# Mutating an antibody Fv against a Nitratifractor YlxR domain

An arginine stands out at this site, in a loop between a tyrosine and a glycine, where both antibody chains met it. The target was a YlxR domain-containing protein from Nitratifractor, possibly just one domain of it. All structures and binding outcomes here came from a prediction model, and none was measured in an assay.

Target sequence: MPVKKYPIRMCIACRNREPQHTLIRIQFESGQVMPYRGFGRSSYICRSCSQDSKRIKQLSKRFRIQEDVLVKLLKECTTDG

Starting Fv: VH: QVQLVQSGAEVKKPGSSVKVSCKASGGTSSHRFLSWVRQAPGQGLEWMGWIIPFLGTTNYAQKFQGRVIITADESSNTAYMELNSLKSEDTAVYYCAKKLRLYDPSDGTYSYIPLGIWGQGTMVTVSS VL: DIVLTQTPLSLPVSLGDQASISCRSSQSLLHSDGINILHWYLQKPGQSPKLLIYKASNRASGVPDRFSGSGSGTDFTLKISRVEAEDLGVYFCSQYVKPTSLTFGAGTKLELK

Predicted starting complex, target first:
């Protein structure tokens, strides 16, 4: 099995750096957060931040979406990293 | 394997509305991008819009803005397309299609295809 | 919107012929990472479209190797090395560079002479 090389990316919540495949990958289009669509600029959130209630509150305000919607988005996008 | 099963054919009068359903079956719950595309008899394909069901976020082609409403019910894995103020030129087969993620084991990457899996189509006939 | 122009619109063939279909884009479909965001679909009579070629040159699962896609930027070609009866139908190219605009070529009908 070929081994995929993963670049290092920064979590936009805590700023810690991890291999890309360990991060949750999302995308912004016209100010709206959405799942990665397969190309274009991405943002990343680490698993720790996605499970931290304080970080979720901060991100939901930053993204202008409800907390429960953000939790669902991050769960849906876990395999995109 | 995911299948998209659409509601049955409809005959409508001008000025009325139609609502076509598209149900995903086959186990996977991911409904990240689902599009509606139509095809008038003997003509090409025309994208109408997409929805991200779990967010409710929609985007409509300019031609259909104001006449089309795309919605989704996550609990039933069903999406809907409603087209209002029907005219005879709206006579077409209406398809739902979902994004497909393809894994390439040779390099471990994914490809994302916006219209990878298609429903069977729903004929909507608009006549007086 | 990005316009896709397919030629020819109708392509009469005999079984066993080589067939070639062109798709020209009004704007480059080449992403900065070297990926062409162009896909090909086949719609057989009475059926919904099915993915044939993705990202210009990659065959979808179950697509025979007599189908090949090539091209980059604005000019793309689909070739069938030996046409078989099950290949008859309408071929569409498609692009989705911007999330607000998904467009198709007008289609090329592959039909028997």

H: and L: mark the antibody's heavy and light chains, and residues without a prefix belong to the target. Numbering runs sequentially along each chain. Every variant was built on, and compared with, the best design so far.

## Heavy-chain contacts with the helix and the Arg37 loop

Introduced into the starting Fv, H:Leu55Arg + H:Asp107Leu was a predicted setback for binding. In CDR-H2, H:Leu55 had grazed a hydrophobic patch of Val33, Met34, Pro35, Val69 and Leu73, while H:Asp107 in CDR-H3 had only brushed Pro2. The variant gave no reliable docking. A charge plausibly suited that patch poorly, but neither mutation was tested alone.

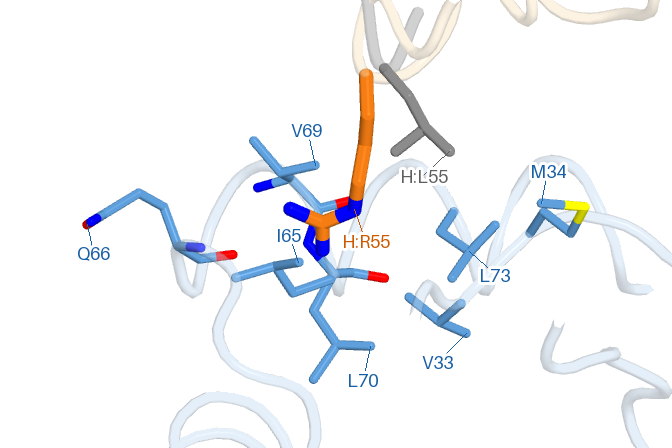
H:Leu55Arg overlaid on the earlier pose near Met34, Val69 and Leu73, with the old side chain gray, the new one orange and target residues blue. Here and below, any dashes link polar atoms that lie close in one sampled model; some don't hold up in repeat predictions, and the text doesn't count them.

So, H:Tyr112Glu + L:Pro99Val versus the best design so far: predicted binding was about the same, and the pair was not kept. H:Tyr112 in CDR-H3 had lain against Tyr36, Arg37 and Gly38 and hydrogen-bonded to Asp80. Glutamate preserved the packing but traded that bond for a negative charge near Asp80. In CDR-L3, valine touched Glu29 and Arg37 as proline had. One mutation may have masked the other.

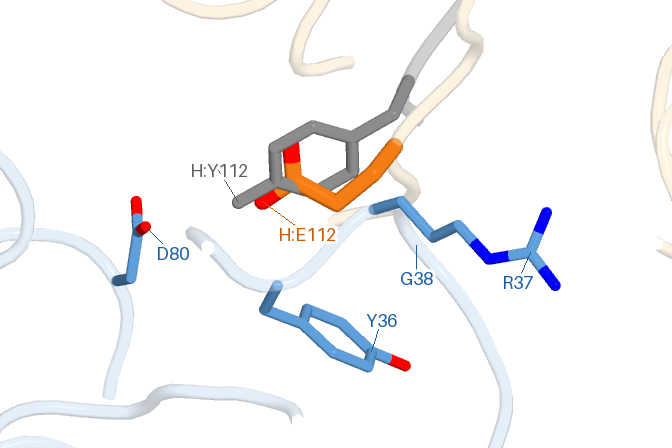
H:Tyr112Glu with Tyr36, Arg37, Gly38 and Asp80.

Next came H:Phe54Gly + H:Tyr112Val, which hurt predicted binding. H:Phe54 in CDR-H2 had rested on Pro35 and on the helix residues Lys72, Leu73 and Glu76. Glycine removed that ring, and valine shortened the side chain facing the Arg37 loop. Lost packing was a likely cause, though the model settled on no dependable pose.

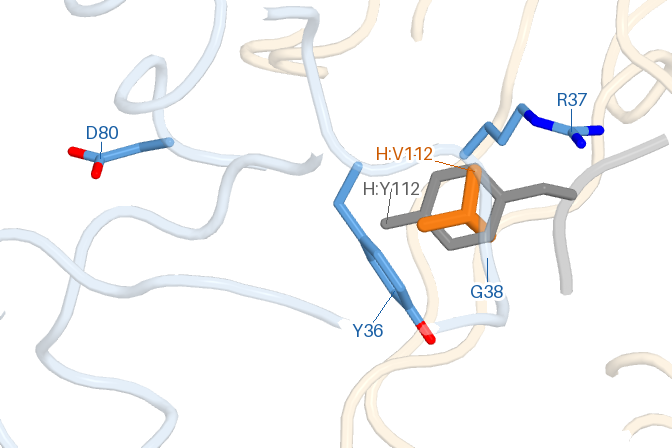
H:Tyr112Val with Tyr36, Arg37, Gly38 and Asp80.

When H:Phe54Tyr was applied alone, the modelled interaction weakened, again without a trustworthy pose. Tyrosine adds only a hydroxyl, so the spot among Pro35, Lys72, Leu73 and Glu76 may have had little room for an extra polar group.

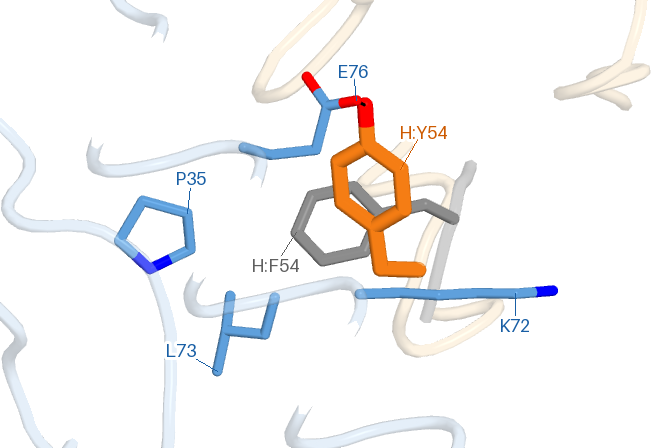
H:Phe54Tyr with Pro35, Lys72, Leu73 and Glu76.

## CDR-L3 and the base of CDR-H3

In this Fv, H:Leu115Phe + L:Tyr96Asp was a large predicted improvement and became the best design so far. H:115 had no stable target contact before or after, and L:96 kept its backbone hydrogen bond to Arg37. Elsewhere, H:Leu55 settled onto Val69 and Leu73, and the H:Thr58 backbone bonded to Gln32, while H:Lys99 lost its bond to the Tyr36 backbone.

Aspartate may have complemented the positive charge around Arg37, although no salt bridge appeared, or phenylalanine may have repositioned CDR-H3. The credit could not be divided.

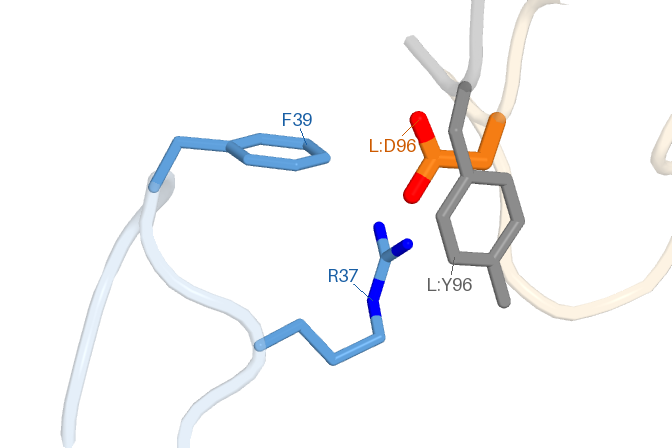
L:Tyr96Asp with Arg37 and Phe39.

Against that design, H:His31Asn + L:Pro99Val was predicted to bind tighter, and both mutations were carried forward. H:31 in CDR-H1 only skimmed Glu76 either way. Proline at L:99 had by then been touching Glu29, Met34 and Arg37, and valine kept all but Met34. H:Leu55 also left Val69, and the hydrogen bonds from H:Thr58 and H:Asn59 to Gln32 disappeared. These contacts did not explain the gain.

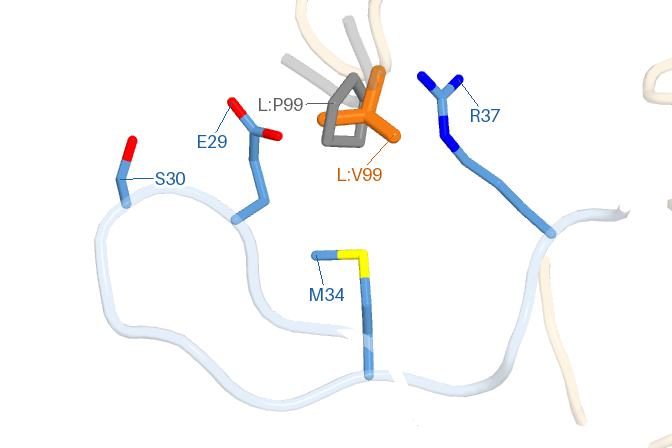
L:Pro99Val with Glu29, Ser30, Met34 and Arg37.

Then there was H:Gly116Ala, which helped predicted binding and joined the best design so far. Neither residue made steady contact with the target. However, H:Tyr110 now packed against Thr79 and L:Val99 reached Met34, while H:Phe33 left Pro35. Alanine restricts a backbone more than glycine does, so it may have steadied CDR-H3 from its base.

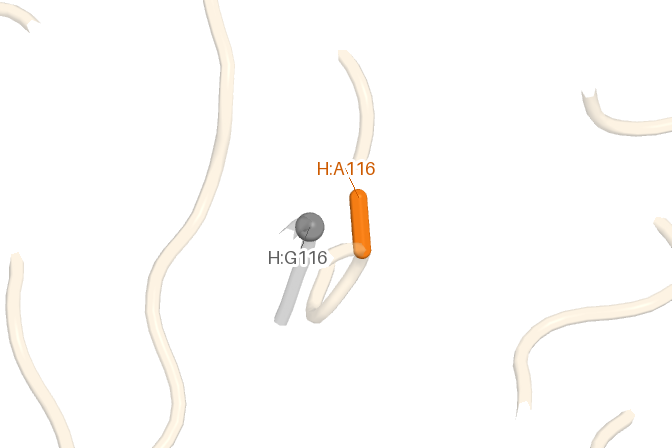
H:Gly116Ala, with no target residue near enough to draw.

## CDR-H1 and the CDR-H3 contact with Asp80

With H:Asn31Asp + H:Phe33Ala applied, binding was expected to weaken. Aspartate put a negative charge beside Glu76, where asparagine had been neutral. Alanine gave up the ring's contact with Met34, and L:Val99 lost Met34 too. Repulsion, lost hydrophobic packing or both could have been responsible.

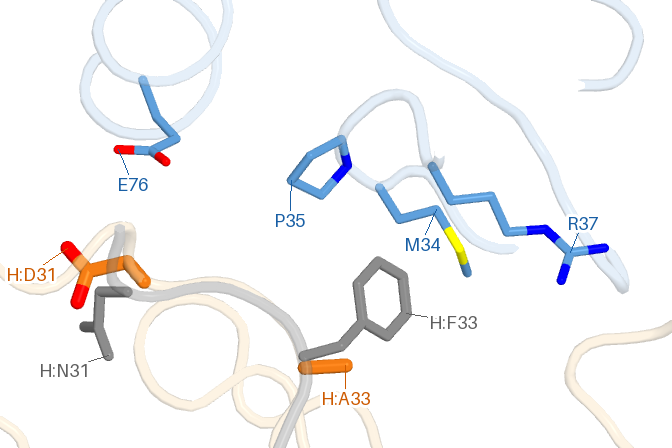
H:Phe33Ala and H:Asn31Asp with Met34, Pro35, Arg37 and Glu76.

On its own, H:Tyr112Trp was a setback for modelled binding. Tryptophan still covered Tyr36, Arg37 and Gly38, but hydrogen-bonded to the Tyr36 backbone instead of Asp80. L:Lys55 gained a bond to the Gly38 backbone, while H:Thr57 came off Gln32 and L:Val99 off Met34. The bulkier ring apparently shifted the fit.

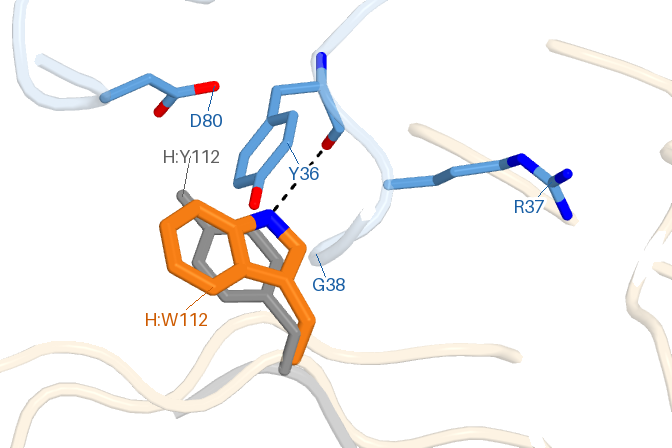
H:Tyr112Trp with Tyr36, Arg37, Gly38 and Asp80.

Compared with the best design so far, H:Tyr112Phe was computed to bind more weakly. The ring kept its loop packing, but without the hydroxyl it could not bond to Asp80, and H:Arg32 stopped packing on Glu76. This suggested that the hydroxyl contributed. Glutamate had lost the same bond without a net penalty, though in an earlier background and alongside L:Pro99Val.

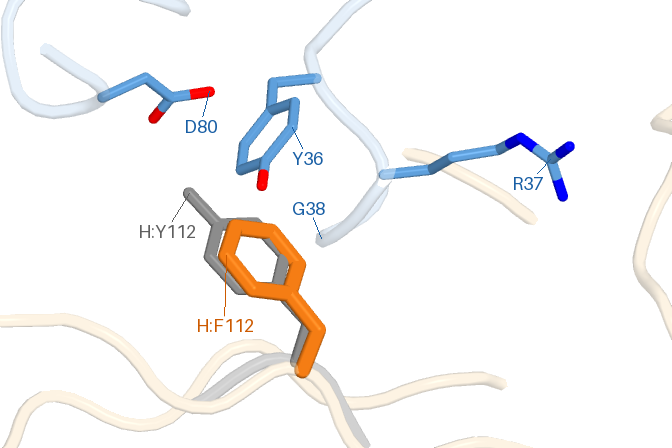
H:Tyr112Phe with Tyr36, Arg37, Gly38 and Asp80.

## The Arg37 loop and its flanks

As for H:Phe33Tyr + L:Asp96Tyr, it hurt binding in the model. Tyrosine at H:33 merely brushed Met34 and Pro35, where phenylalanine had packed on Met34. The restored L:Tyr96 kept the backbone bond to Arg37 and added packing on Phe39. H:Tyr112 also packed against Asp80, and H:Lys99 no longer sat near the like-charged Arg37, but H:Leu55 lost Leu73 and H:Thr57 lost Gln32. Looser heavy-chain packing or the missing negative charge may have outweighed the gains.

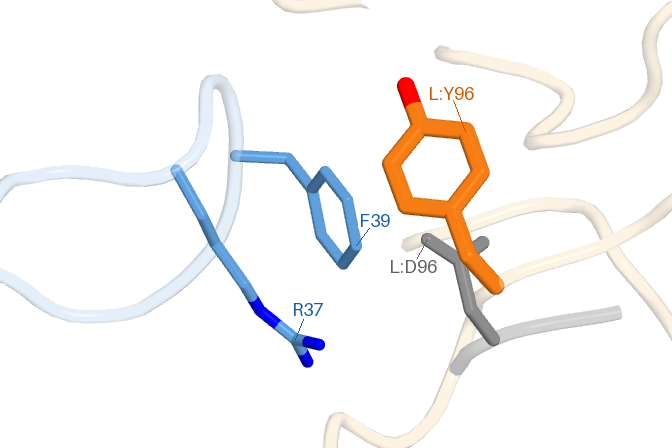
L:Asp96Tyr with Arg37 and Phe39.

When H:Phe54Ser + H:Tyr112His went in, predicted binding weakened sharply. Serine replaced the ring's broad packing with a hydrogen bond to Glu76. Histidine stayed on the loop but made no bond to Asp80. H:Arg32 lost its salt bridges to Glu76 and Asp80, and H:Thr57 left Gln32. New contacts from H:Arg32 to Cys77 and from H:Leu55 to Val69 seemed poor compensation.

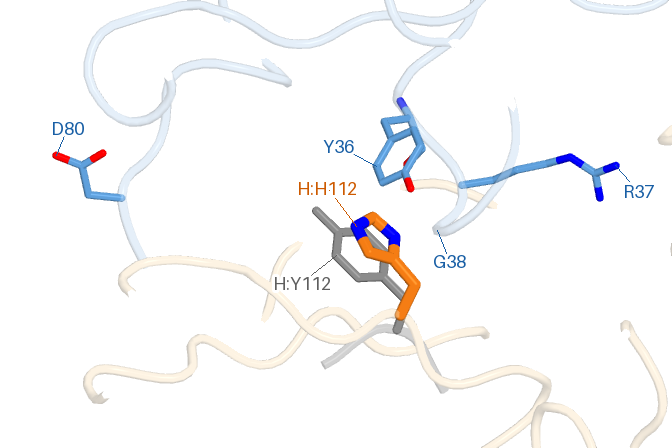
H:Tyr112His with Tyr36, Arg37, Gly38 and Asp80.

Introduced into CDR-H1, H:Ser30Gly was roughly neutral for predicted binding and was not adopted. Serine had only grazed Glu76, and glycine made no steady contact, as fits a peripheral position. H:Thr57 lost Gln32 here too, so that loss alone probably did not explain the other setbacks.

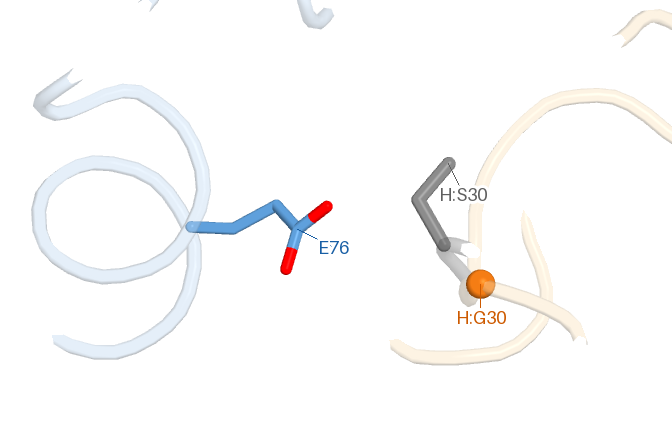
H:Ser30Gly with Glu76.

Set against the best design so far, H:Tyr110Gln + H:Tyr112Leu was predicted to bind far more weakly. Glutamine just skimmed Thr79 and Asp80, where tyrosine had packed on Thr79. Leucine touched only Arg37, giving up Tyr36, Gly38 and the Asp80 bond. L:Lys55 again bonded to the Gly38 backbone, and H:Thr57 again left Gln32. CDR-H3 probably covered too little of the target without its rings.

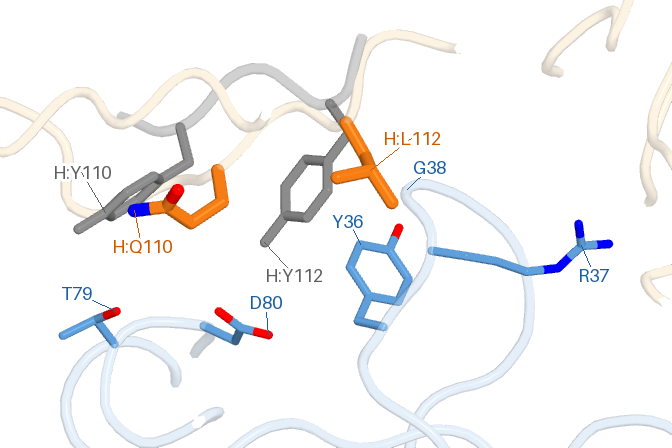
H:Tyr112Leu and H:Tyr110Gln with Tyr36, Arg37, Gly38, Thr79 and Asp80.

Now consider H:Thr57Gln + L:Asp96Leu, which hurt predicted binding badly. In CDR-H2, glutamine kept threonine's packing on Gln32 and added a hydrogen bond. Leucine kept the backbone bond to Arg37, H:Phe33 regained Pro35, and H:Lys99 was no longer near Arg37. These contacts did not account for the drop. Both variants that removed L:Asp96 fared worse, hinting that its charge mattered, but each carried a second mutation.

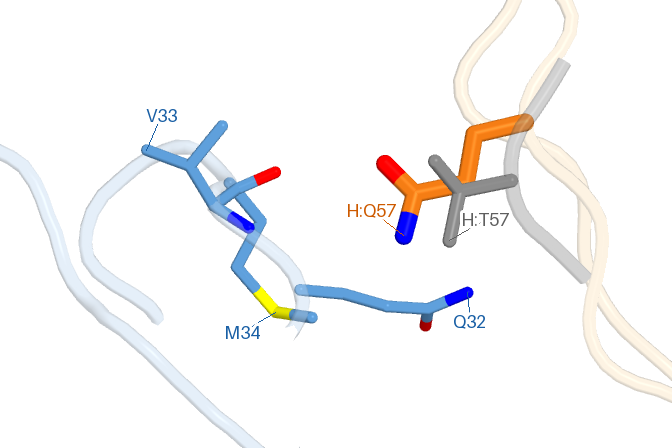
H:Thr57Gln with Gln32, Val33 and Met34.

## The whole interface

The best design overall carried H:His31Asn + H:Leu115Phe + H:Gly116Ala + L:Tyr96Asp + L:Pro99Val. It was predicted to bind far better than the start, with a confidently modelled interface.

Final Fv: VH: QVQLVQSGAEVKKPGSSVKVSCKASGGTSSNRFLSWVRQAPGQGLEWMGWIIPFLGTTNYAQKFQGRVIITADESSNTAYMELNSLKSEDTAVYYCAKKLRLYDPSDGTYSYIPFAIWGQGTMVTVSS VL: DIVLTQTPLSLPVSLGDQASISCRSSQSLLHSDGINILHWYLQKPGQSPKLLIYKASNRASGVPDRFSGSGSGTDFTLKISRVEAEDLGVYFCSQDVKVTSLTFGAGTKLELK

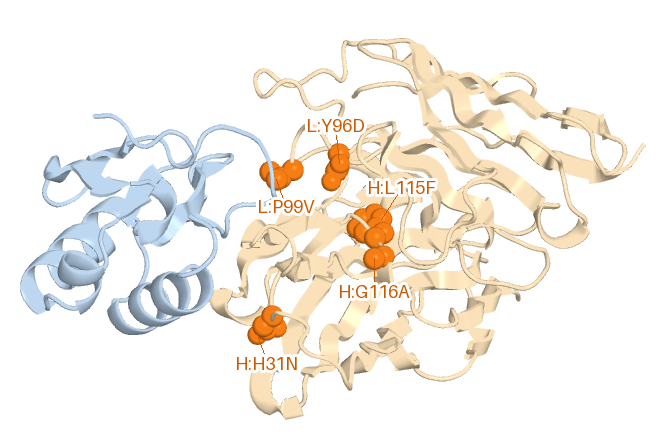
The final complex, with the target pale blue, the binder pale orange and side chains that differ from the start as orange spheres.

The predictions favored phenylalanine at H:54 against Pro35 and the helix, and tyrosine at H:112 to cover the Arg37 loop and bond to Asp80. Hydrophobic support came from H:Phe33 and L:Val99 on Met34, H:Leu55 on Leu73 and H:Tyr110 on Thr79. Never mutated, H:Arg32 and H:Arg101 supplied positive charge to the acidic Glu76 and Asp80 region, H:Glu74 paired with Lys72, and CDR-L1 held Phe39 and Gly40.

The L:96 and L:97 backbones bonded to Arg37, with aspartate tentatively preferred at L:96. Alanine was favored over glycine at H:116, away from the target. The predictions argued against replacing the rings at H:54 and H:112, even with similar aromatics. Less certainly, they discouraged charge in the hydrophobic patch, an acid beside Glu76, and giving up packing at H:33 or H:110.